# Designing a minibinder for flavodoxin

A loop tryptophan is the landmark of this site on bacterial flavodoxin. Around it lie a threonine-rich loop, a tyrosine and many acidic side chains.

Target sequence: MKRVLVIYGSTTGNTEFVAHRIGEIMANEGVAVELRDVVNAQISDLFSEYELIILGCSTWGEEDIGFQEDFESFYYGLSEVDFTGKPFALFGCGDSGYKHFCGAVDELEDRLQQQGAEFVGAALKIDGEPEEALEQIDQWSSEIAAGL

The starting design, a 94-residue minibinder: MTPEEILEEGLEAFEVDEDLDAEQTYRAIGDRRRLSVKDGDRQIVVRVRLDEDGEIEEARVYYFDRRDRPARVLRYRRDDGRLRREEEREYYGR

Co-folded model of the target and the binder:
Amino acid sequence: MKRVLVIYGSTTGNTEFVAHRIGEIMANEGVAVELRDVVNAQISDLFSEYELIILGCSTWGEEDIGFQEDFESFYYGLSEVDFTGKPFALFGCGDSGYKHFCGAVDELEDRLQQQGAEFVGAALKIDGEPEEALEQIDQWSSEIAAGL
Amino acid sequence: MTPEEILEEGLEAFEVDEDLDAEQTYRAIGDRRRLSVKDGDRQIVVRVRLDEDGEIEEARVYYFDRRDRPARVLRYRRDDGRLRREEEREYYGR
Repeated sequence: MKRVLVIYGSTTGNTEFVAHRIGEIMANEGVAVELRDVVNAQISDLFSEYELIILGCSTWGEEDIGFQEDFESFYYGLSEVDFTGKPFALFGCGDSGYKHFCGAVDELEDRLQQQGAEFVGAALKIDGEPEEALEQIDQWSSEIAAGL
Repeated sequence: MTPEEILEEGLEAFEVDEDLDAEQTYRAIGDRRRLSVKDGDRQIVVRVRLDEDGEIEEARVYYFDRRDRPARVLRYRRDDGRLRREEEREYYGR
């Protein structure tokens, strides 16, 4: 059975909702999914026996791109880590009315790519209430699961 | 201070109208508790971290005037047996 770890940082609950829905859909397709709030995650978890790491974070700040507060510490902990050949997928919730829609996801993708990571599909970027985007979340989740 | 008293202080500091007709949610994750009051796109979130005796050691109050990006945050930490506000941060203008 393929194993996937989903790590997310959430304050409003939106990113948490998306993470749980991804896990539910992928589990229905036979994937063993573990969900972990980033406050309970360590960098070493990324090197456990998972076929895929999924990371989710909302964007904070306006002029400068910032990360959801709990995820920020995890993000800076990625420094100097070699992710050569390691597969990731990314998601985030946001509001397209802001200057940098899901900019934290883009920044995270750039950092991981510079450190050798590989990406399974495009990032899932949700505009507005995630409860209104179930079809988008489900389709993305199924596509990710099918590629394992 | 209780999470509700911290919420009231946040409402006053953020100048939020007391007419906020809100879904209120509660969640517990380990030693953390989250109380959220949501009205449309606006949301106030109180997060607390508890010590081993169940007392609040840290608290944060977030005001979101649009989804998923805070406008303002108040931070509290226990010092000399009381919660004291130690920081207020603005992320962007209103």

All structures and binding effects described here are computed, not measured. Mutations are always in the binder, and each variant is compared with its parent, the best design so far.

1. Loop residue Pro70 rests against target Trp60, and Arg75 on strand 5 forms a salt bridge with target Glu69. With leucine in place of Pro70 and histidine in place of Arg75, is the variant at least as good as the parent? Result: No, it is predicted to fall far short. No reliable bound arrangement emerges. Losing proline's rigidity or arginine's charge could be responsible, and the parent stays.

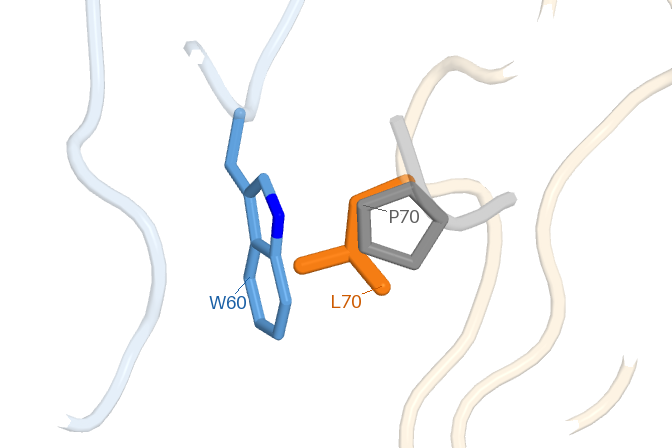
Leucine in place of Pro70 near target Trp60, laid onto the parent's pose, with the old side chain gray, the new one orange and the target blue. Throughout, dashed lines are the polar contacts of just the one model drawn; the text goes by what most predictions agree on, which may be fewer bonds.

2. Loop residue Arg69 hydrogen-bonds to the backbone of target Thr59, Gly61 and His100, while loop residue Tyr92 contacts target Glu62 and Tyr98. Is weaker binding predicted with glutamine in place of Arg69 and phenylalanine in place of Tyr92? Result: No, comparable binding is predicted, and the parent stays. Glutamine keeps the Gly61 bond and its backbone bonds to Tyr98, perhaps offsetting the Tyr98 hydrogen bond that phenylalanine loses.

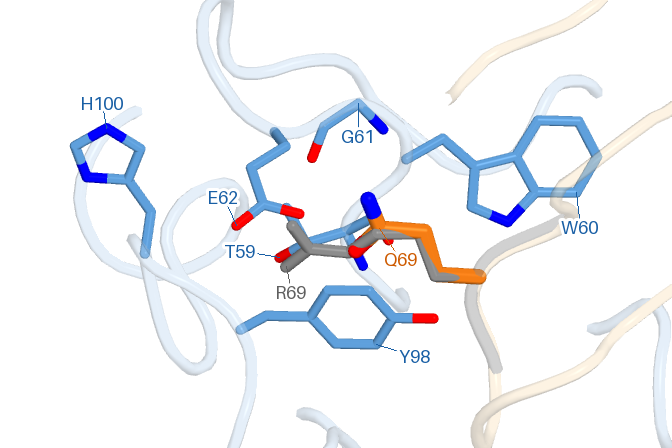
Glutamine in place of Arg69, among target Thr59, Trp60, Gly61, Tyr98 and His100.

3. Ile44 on strand 3 has no lasting target contact, whereas Arg69 lies along the target's Trp60 loop. How would binding shift with valine in place of Ile44 and glutamine in place of Arg69? Result: It is predicted to strengthen, and both mutations carry forward. Val44 stays off the interface, while Gln69 bonds to the target's Gly61 backbone and touches Tyr98. These contacts do not explain the gain, and neither mutation can be credited alone.

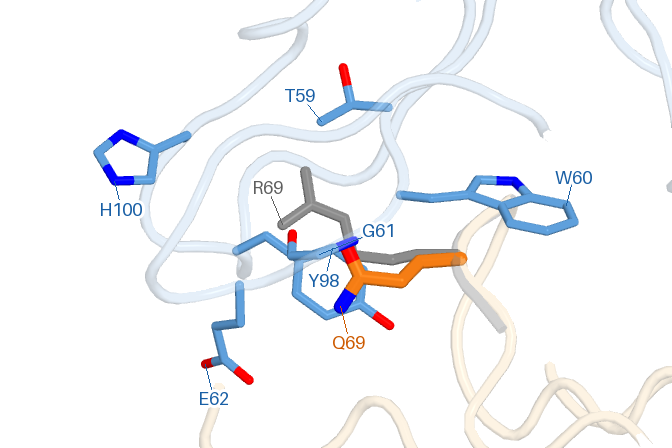
Glutamine in place of Arg69, beside target Trp60, Gly61, Glu62 and Tyr98.

4. Lys38 on strand 2 pairs with target Glu129, while the terminal Arg94 has no steady partner. Does a variant with tyrosine in place of both Lys38 and Arg94 at least match the parent? Result: No, its predicted binding is far poorer, and it is dropped. The binder cannot be placed with confidence. Removing the Lys38 salt bridge is a plausible cause, though the second mutation may contribute.

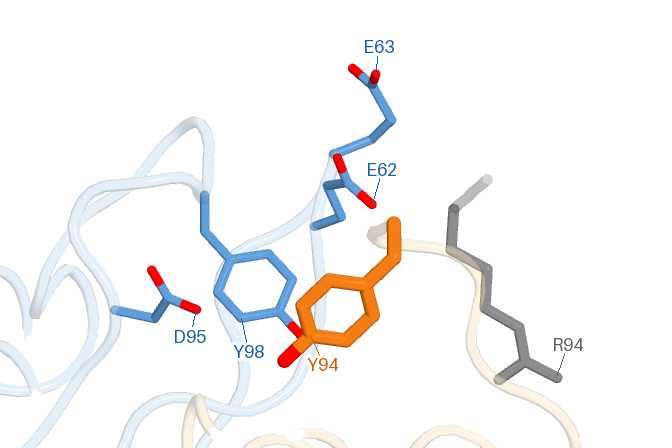
Tyrosine in place of Arg94, laid onto the parent's pose, with target Glu62, Glu63, Asp95 and Tyr98.

5. Arg47 on strand 3 forms salt bridges with target Glu69 and Asp70. Is weaker binding expected with glutamate in place of Arg47? Result: No, better binding is expected, and this becomes the parent. Glu47 sits near the like-charged Asp70, which should be unfavorable. However, binder Arg34 now pairs with Asp70, and binder Ile29 and Arg32 settle against target Val39. These gains may outweigh the repulsion.

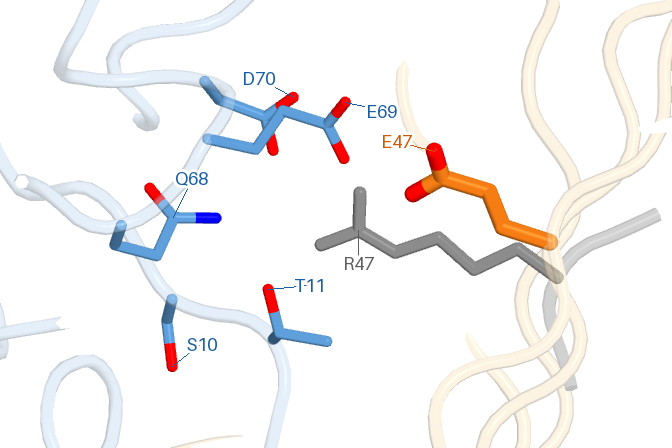
Glutamate in place of Arg47, with target Ser10, Thr11, Glu69 and Asp70.

6. Val45 on strand 3 touches target Thr11, and Pro70 touches target Trp60. How would binding respond to glutamine in place of Val45 and isoleucine in place of Pro70? Result: It is predicted to weaken sharply, so the parent stays. No dependable complex is found. Both variants that replace Pro70 fare badly, suggesting that its ring shapes the loop, but each carries another mutation.

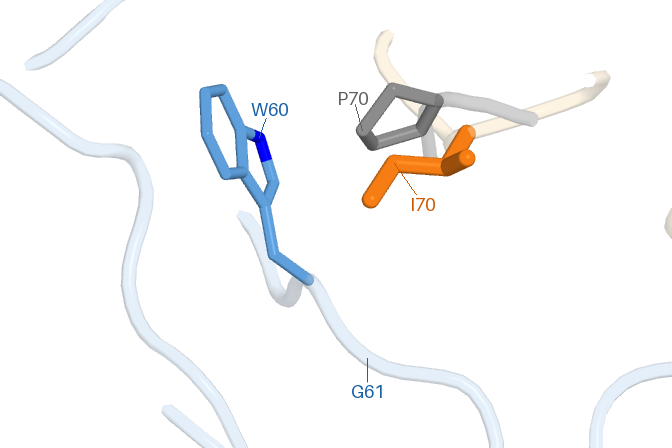
Isoleucine in place of Pro70, with target Trp60 and Gly61.

7. Loop residue Asp68 hydrogen-bonds to target Thr12, Asn14 and, through its backbone, Trp60; Gln69 bonds to target Gly61. With glutamate in place of Asp68 and glycine in place of Gln69, does the variant hold the parent's level? Result: No, it falls far below in the prediction and is set aside. The binder shifts, Glu68 holds no steady contact, and Gly69 makes a backbone bond to target Tyr98. Glutamate may be too long for this polar niche, or glycine may loosen the loop.

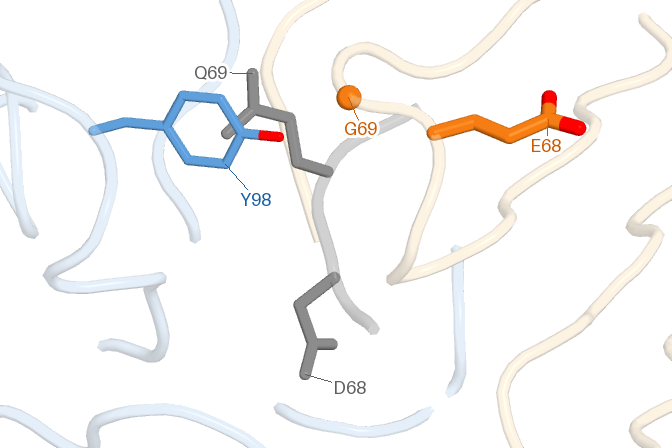
Glutamate in place of Asp68 and glycine in place of Gln69 near target Tyr98, with the parent laid onto the new pose.

8. Arg49 on strand 3 lacks a steady target contact, and loop residue Arg67 lies against target Gly128 and Glu129. Is binding expected to suffer with aspartate in place of Arg49 and isoleucine in place of Arg67? Result: No, better binding is predicted, and both are kept. Ile67 retains those contacts, reaches target Gly94 and makes a backbone hydrogen bond to target Tyr98. A compact nonpolar side chain may suit this glycine-lined surface, although its effect is not separated from that of Asp49.

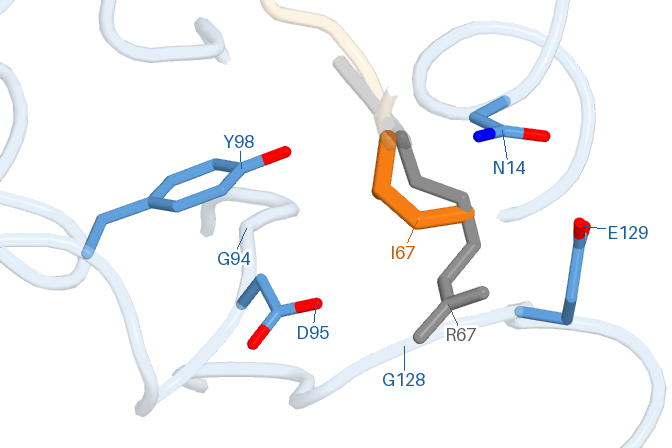
Isoleucine in place of Arg67, with target Gly94, Tyr98, Gly128 and Glu129.

9. Loop residue Asp41 makes no consistent target contact in the parent. How would binding shift with arginine in place of Asp41? Result: It is predicted to weaken greatly, and the parent stays. No trustworthy binding mode emerges, although added positive charge might seem to suit an acidic target. The contacts offer no explanation; aspartate may support the binder's own loop.

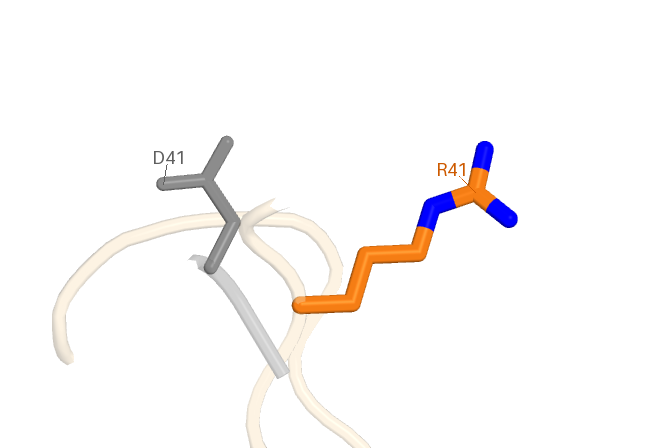
Arginine in place of Asp41, with no target residue close enough to draw.

10. Asp17, another loop residue, also lacks a steady target partner. With glutamate in place of Asp17 and arginine in place of Asp41, is the variant as good as the parent? Result: No, it is computed to be far worse and is discarded. Its placement is again uncertain, so lengthening the acid at position 17 apparently does not compensate for Arg41.

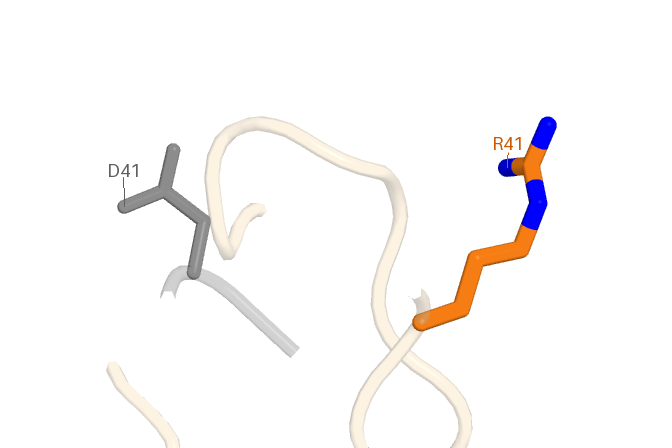
Arginine in place of Asp41, laid onto the parent's pose, with no target residue nearby.

11. Loop residue Glu18 likewise has no regular target contact. Is weaker binding predicted with phenylalanine in place of Glu18 and arginine in place of Asp41? Result: Yes, much weaker binding is predicted, and the parent remains. No convincing complex appears. Arg41 is the likely cause, since it produces this outcome alone.

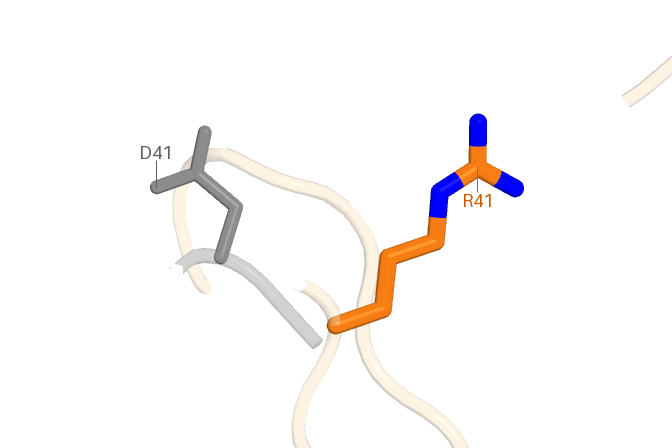
Arginine in place of Asp41 in this variant, overlaid on the parent's pose, with no target residue in range.

12. Arg60 on strand 4 only grazes target Glu69. What happens to binding with glutamate in place of Arg60? Result: It is predicted to stay about level, and the parent is retained. Glu60 brings a like charge near Glu69, and binder Tyr62 stops leaning on that residue. The arginine was probably contributing little.

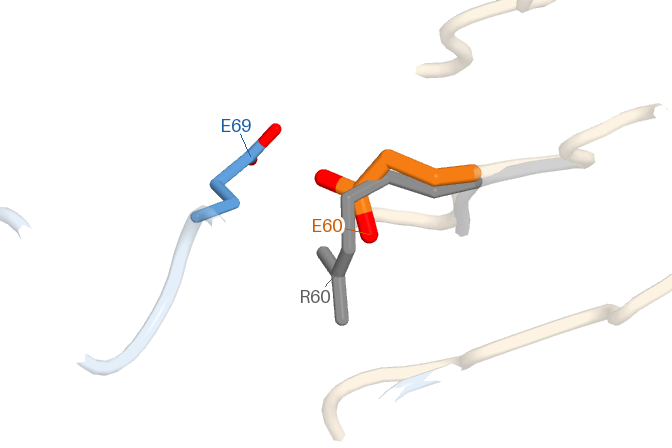
Glutamate in place of Arg60, with target Glu69.

13. Arg27 on strand 1 forms a salt bridge with target Glu16. Does a variant with threonine in place of Arg27 meet the parent's standard? Result: Yes, it is predicted to match the parent, though it does not replace it. Thr27 makes no lasting contact, suggesting that this salt bridge is dispensable, as exposed ion pairs often are.

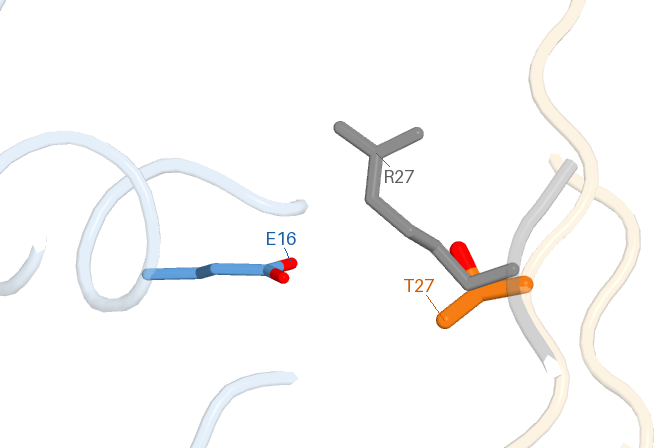
Threonine in place of Arg27, with target Glu16.

14. Glu88 lies in a loop near the binder's C-terminus, without steady target contact. Is poorer binding expected with proline in place of Glu88? Result: No, stronger binding is expected, and the mutation is kept. Pro88 also stays off the target, but binder Tyr91 now lies against target Trp60 and hydrogen-bonds to target Glu69, while binder Tyr62 loses its packing against Glu69. Proline may restrain the tail in a shape that presents Tyr91.

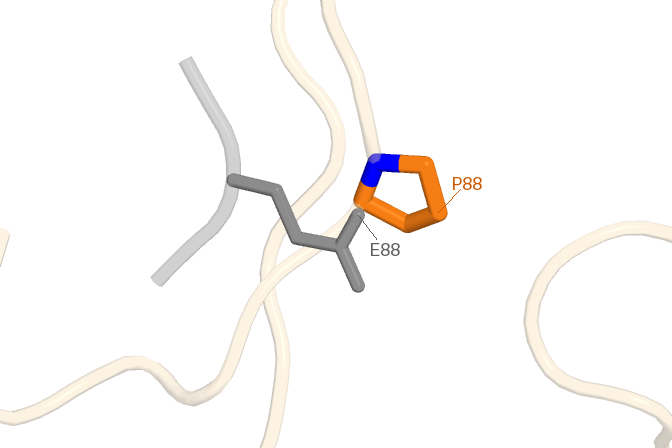
Proline in place of Glu88, with no target residue close enough to draw.

15. Tyr62 on strand 4 touches target Thr11 and Trp60 and hydrogen-bonds to target Glu69, which also pairs with binder Arg75. How would binding shift with isoleucine in place of Tyr62 and lysine in place of Arg75? Result: It is predicted to weaken, so the parent stays. Lys75 preserves the salt bridge, but Ile62 keeps only the Trp60 contact, and binder Tyr91 loses its bond to Glu69. Losing tyrosine's ring and hydroxyl is the likelier cause, though neither mutation is tested alone.

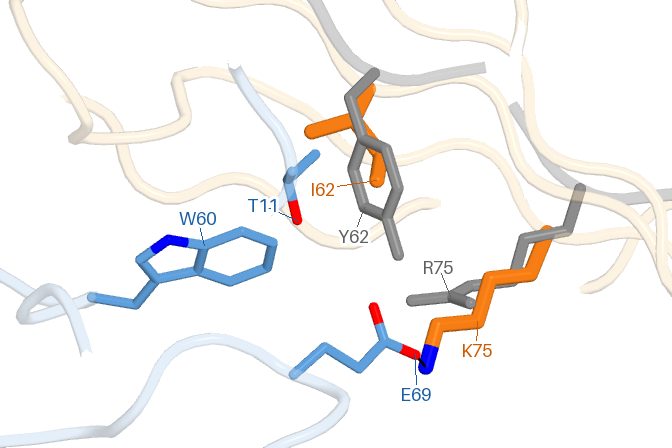
Isoleucine in place of Tyr62 and lysine in place of Arg75, with target Thr11, Trp60 and Glu69.

The best design overall is variant 14, carrying Val44, Glu47, Asp49, Ile67, Gln69 and Pro88. It is predicted to bind far better than the starting design, and its interface is modelled with confidence.

Final sequence: MTPEEILEEGLEAFEVDEDLDAEQTYRAIGDRRRLSVKDGDRQVVVEVDLDEDGEIEEARVYYFDRIDQPARVLRYRRDDGRLRREEPREYYGR

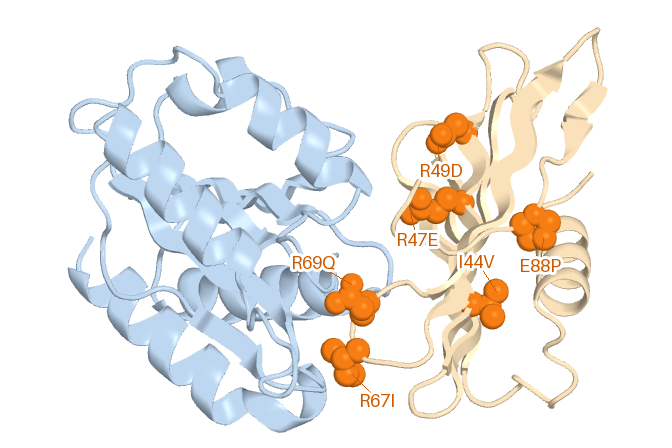
The whole final complex, with the target pale blue, the binder pale orange and side chains that differ from the start as orange spheres.

The predictions favor a binder that surrounds target Trp60 with rings: Tyr62, Phe64, Pro70 and Tyr91. The two tyrosines also hydrogen-bond to target Glu69, which pairs with a positive side chain at binder position 75. Nearby, binder Val45 and Gln43 cover target Thr11 and Thr12.

In the binder's central loop, they favor nonpolar Ile67 against the target's glycines, short Asp68 bonding to target Thr12 and Asn14, and a hydrogen-bond donor at position 69 for the target's Gly61 backbone. Much of this evidence comes from paired mutations. The isolated gains, Glu47 and Pro88, appear to work indirectly through other binder residues.

The predictions argue against arginine at binder position 41 and, less certainly, against replacing Lys38, Tyr62, Asp68 or Pro70. They do not favor simply adding positive charge to face this acidic site: binder Arg27 and Arg60 are each replaceable, and position 47 does better with glutamate than with arginine.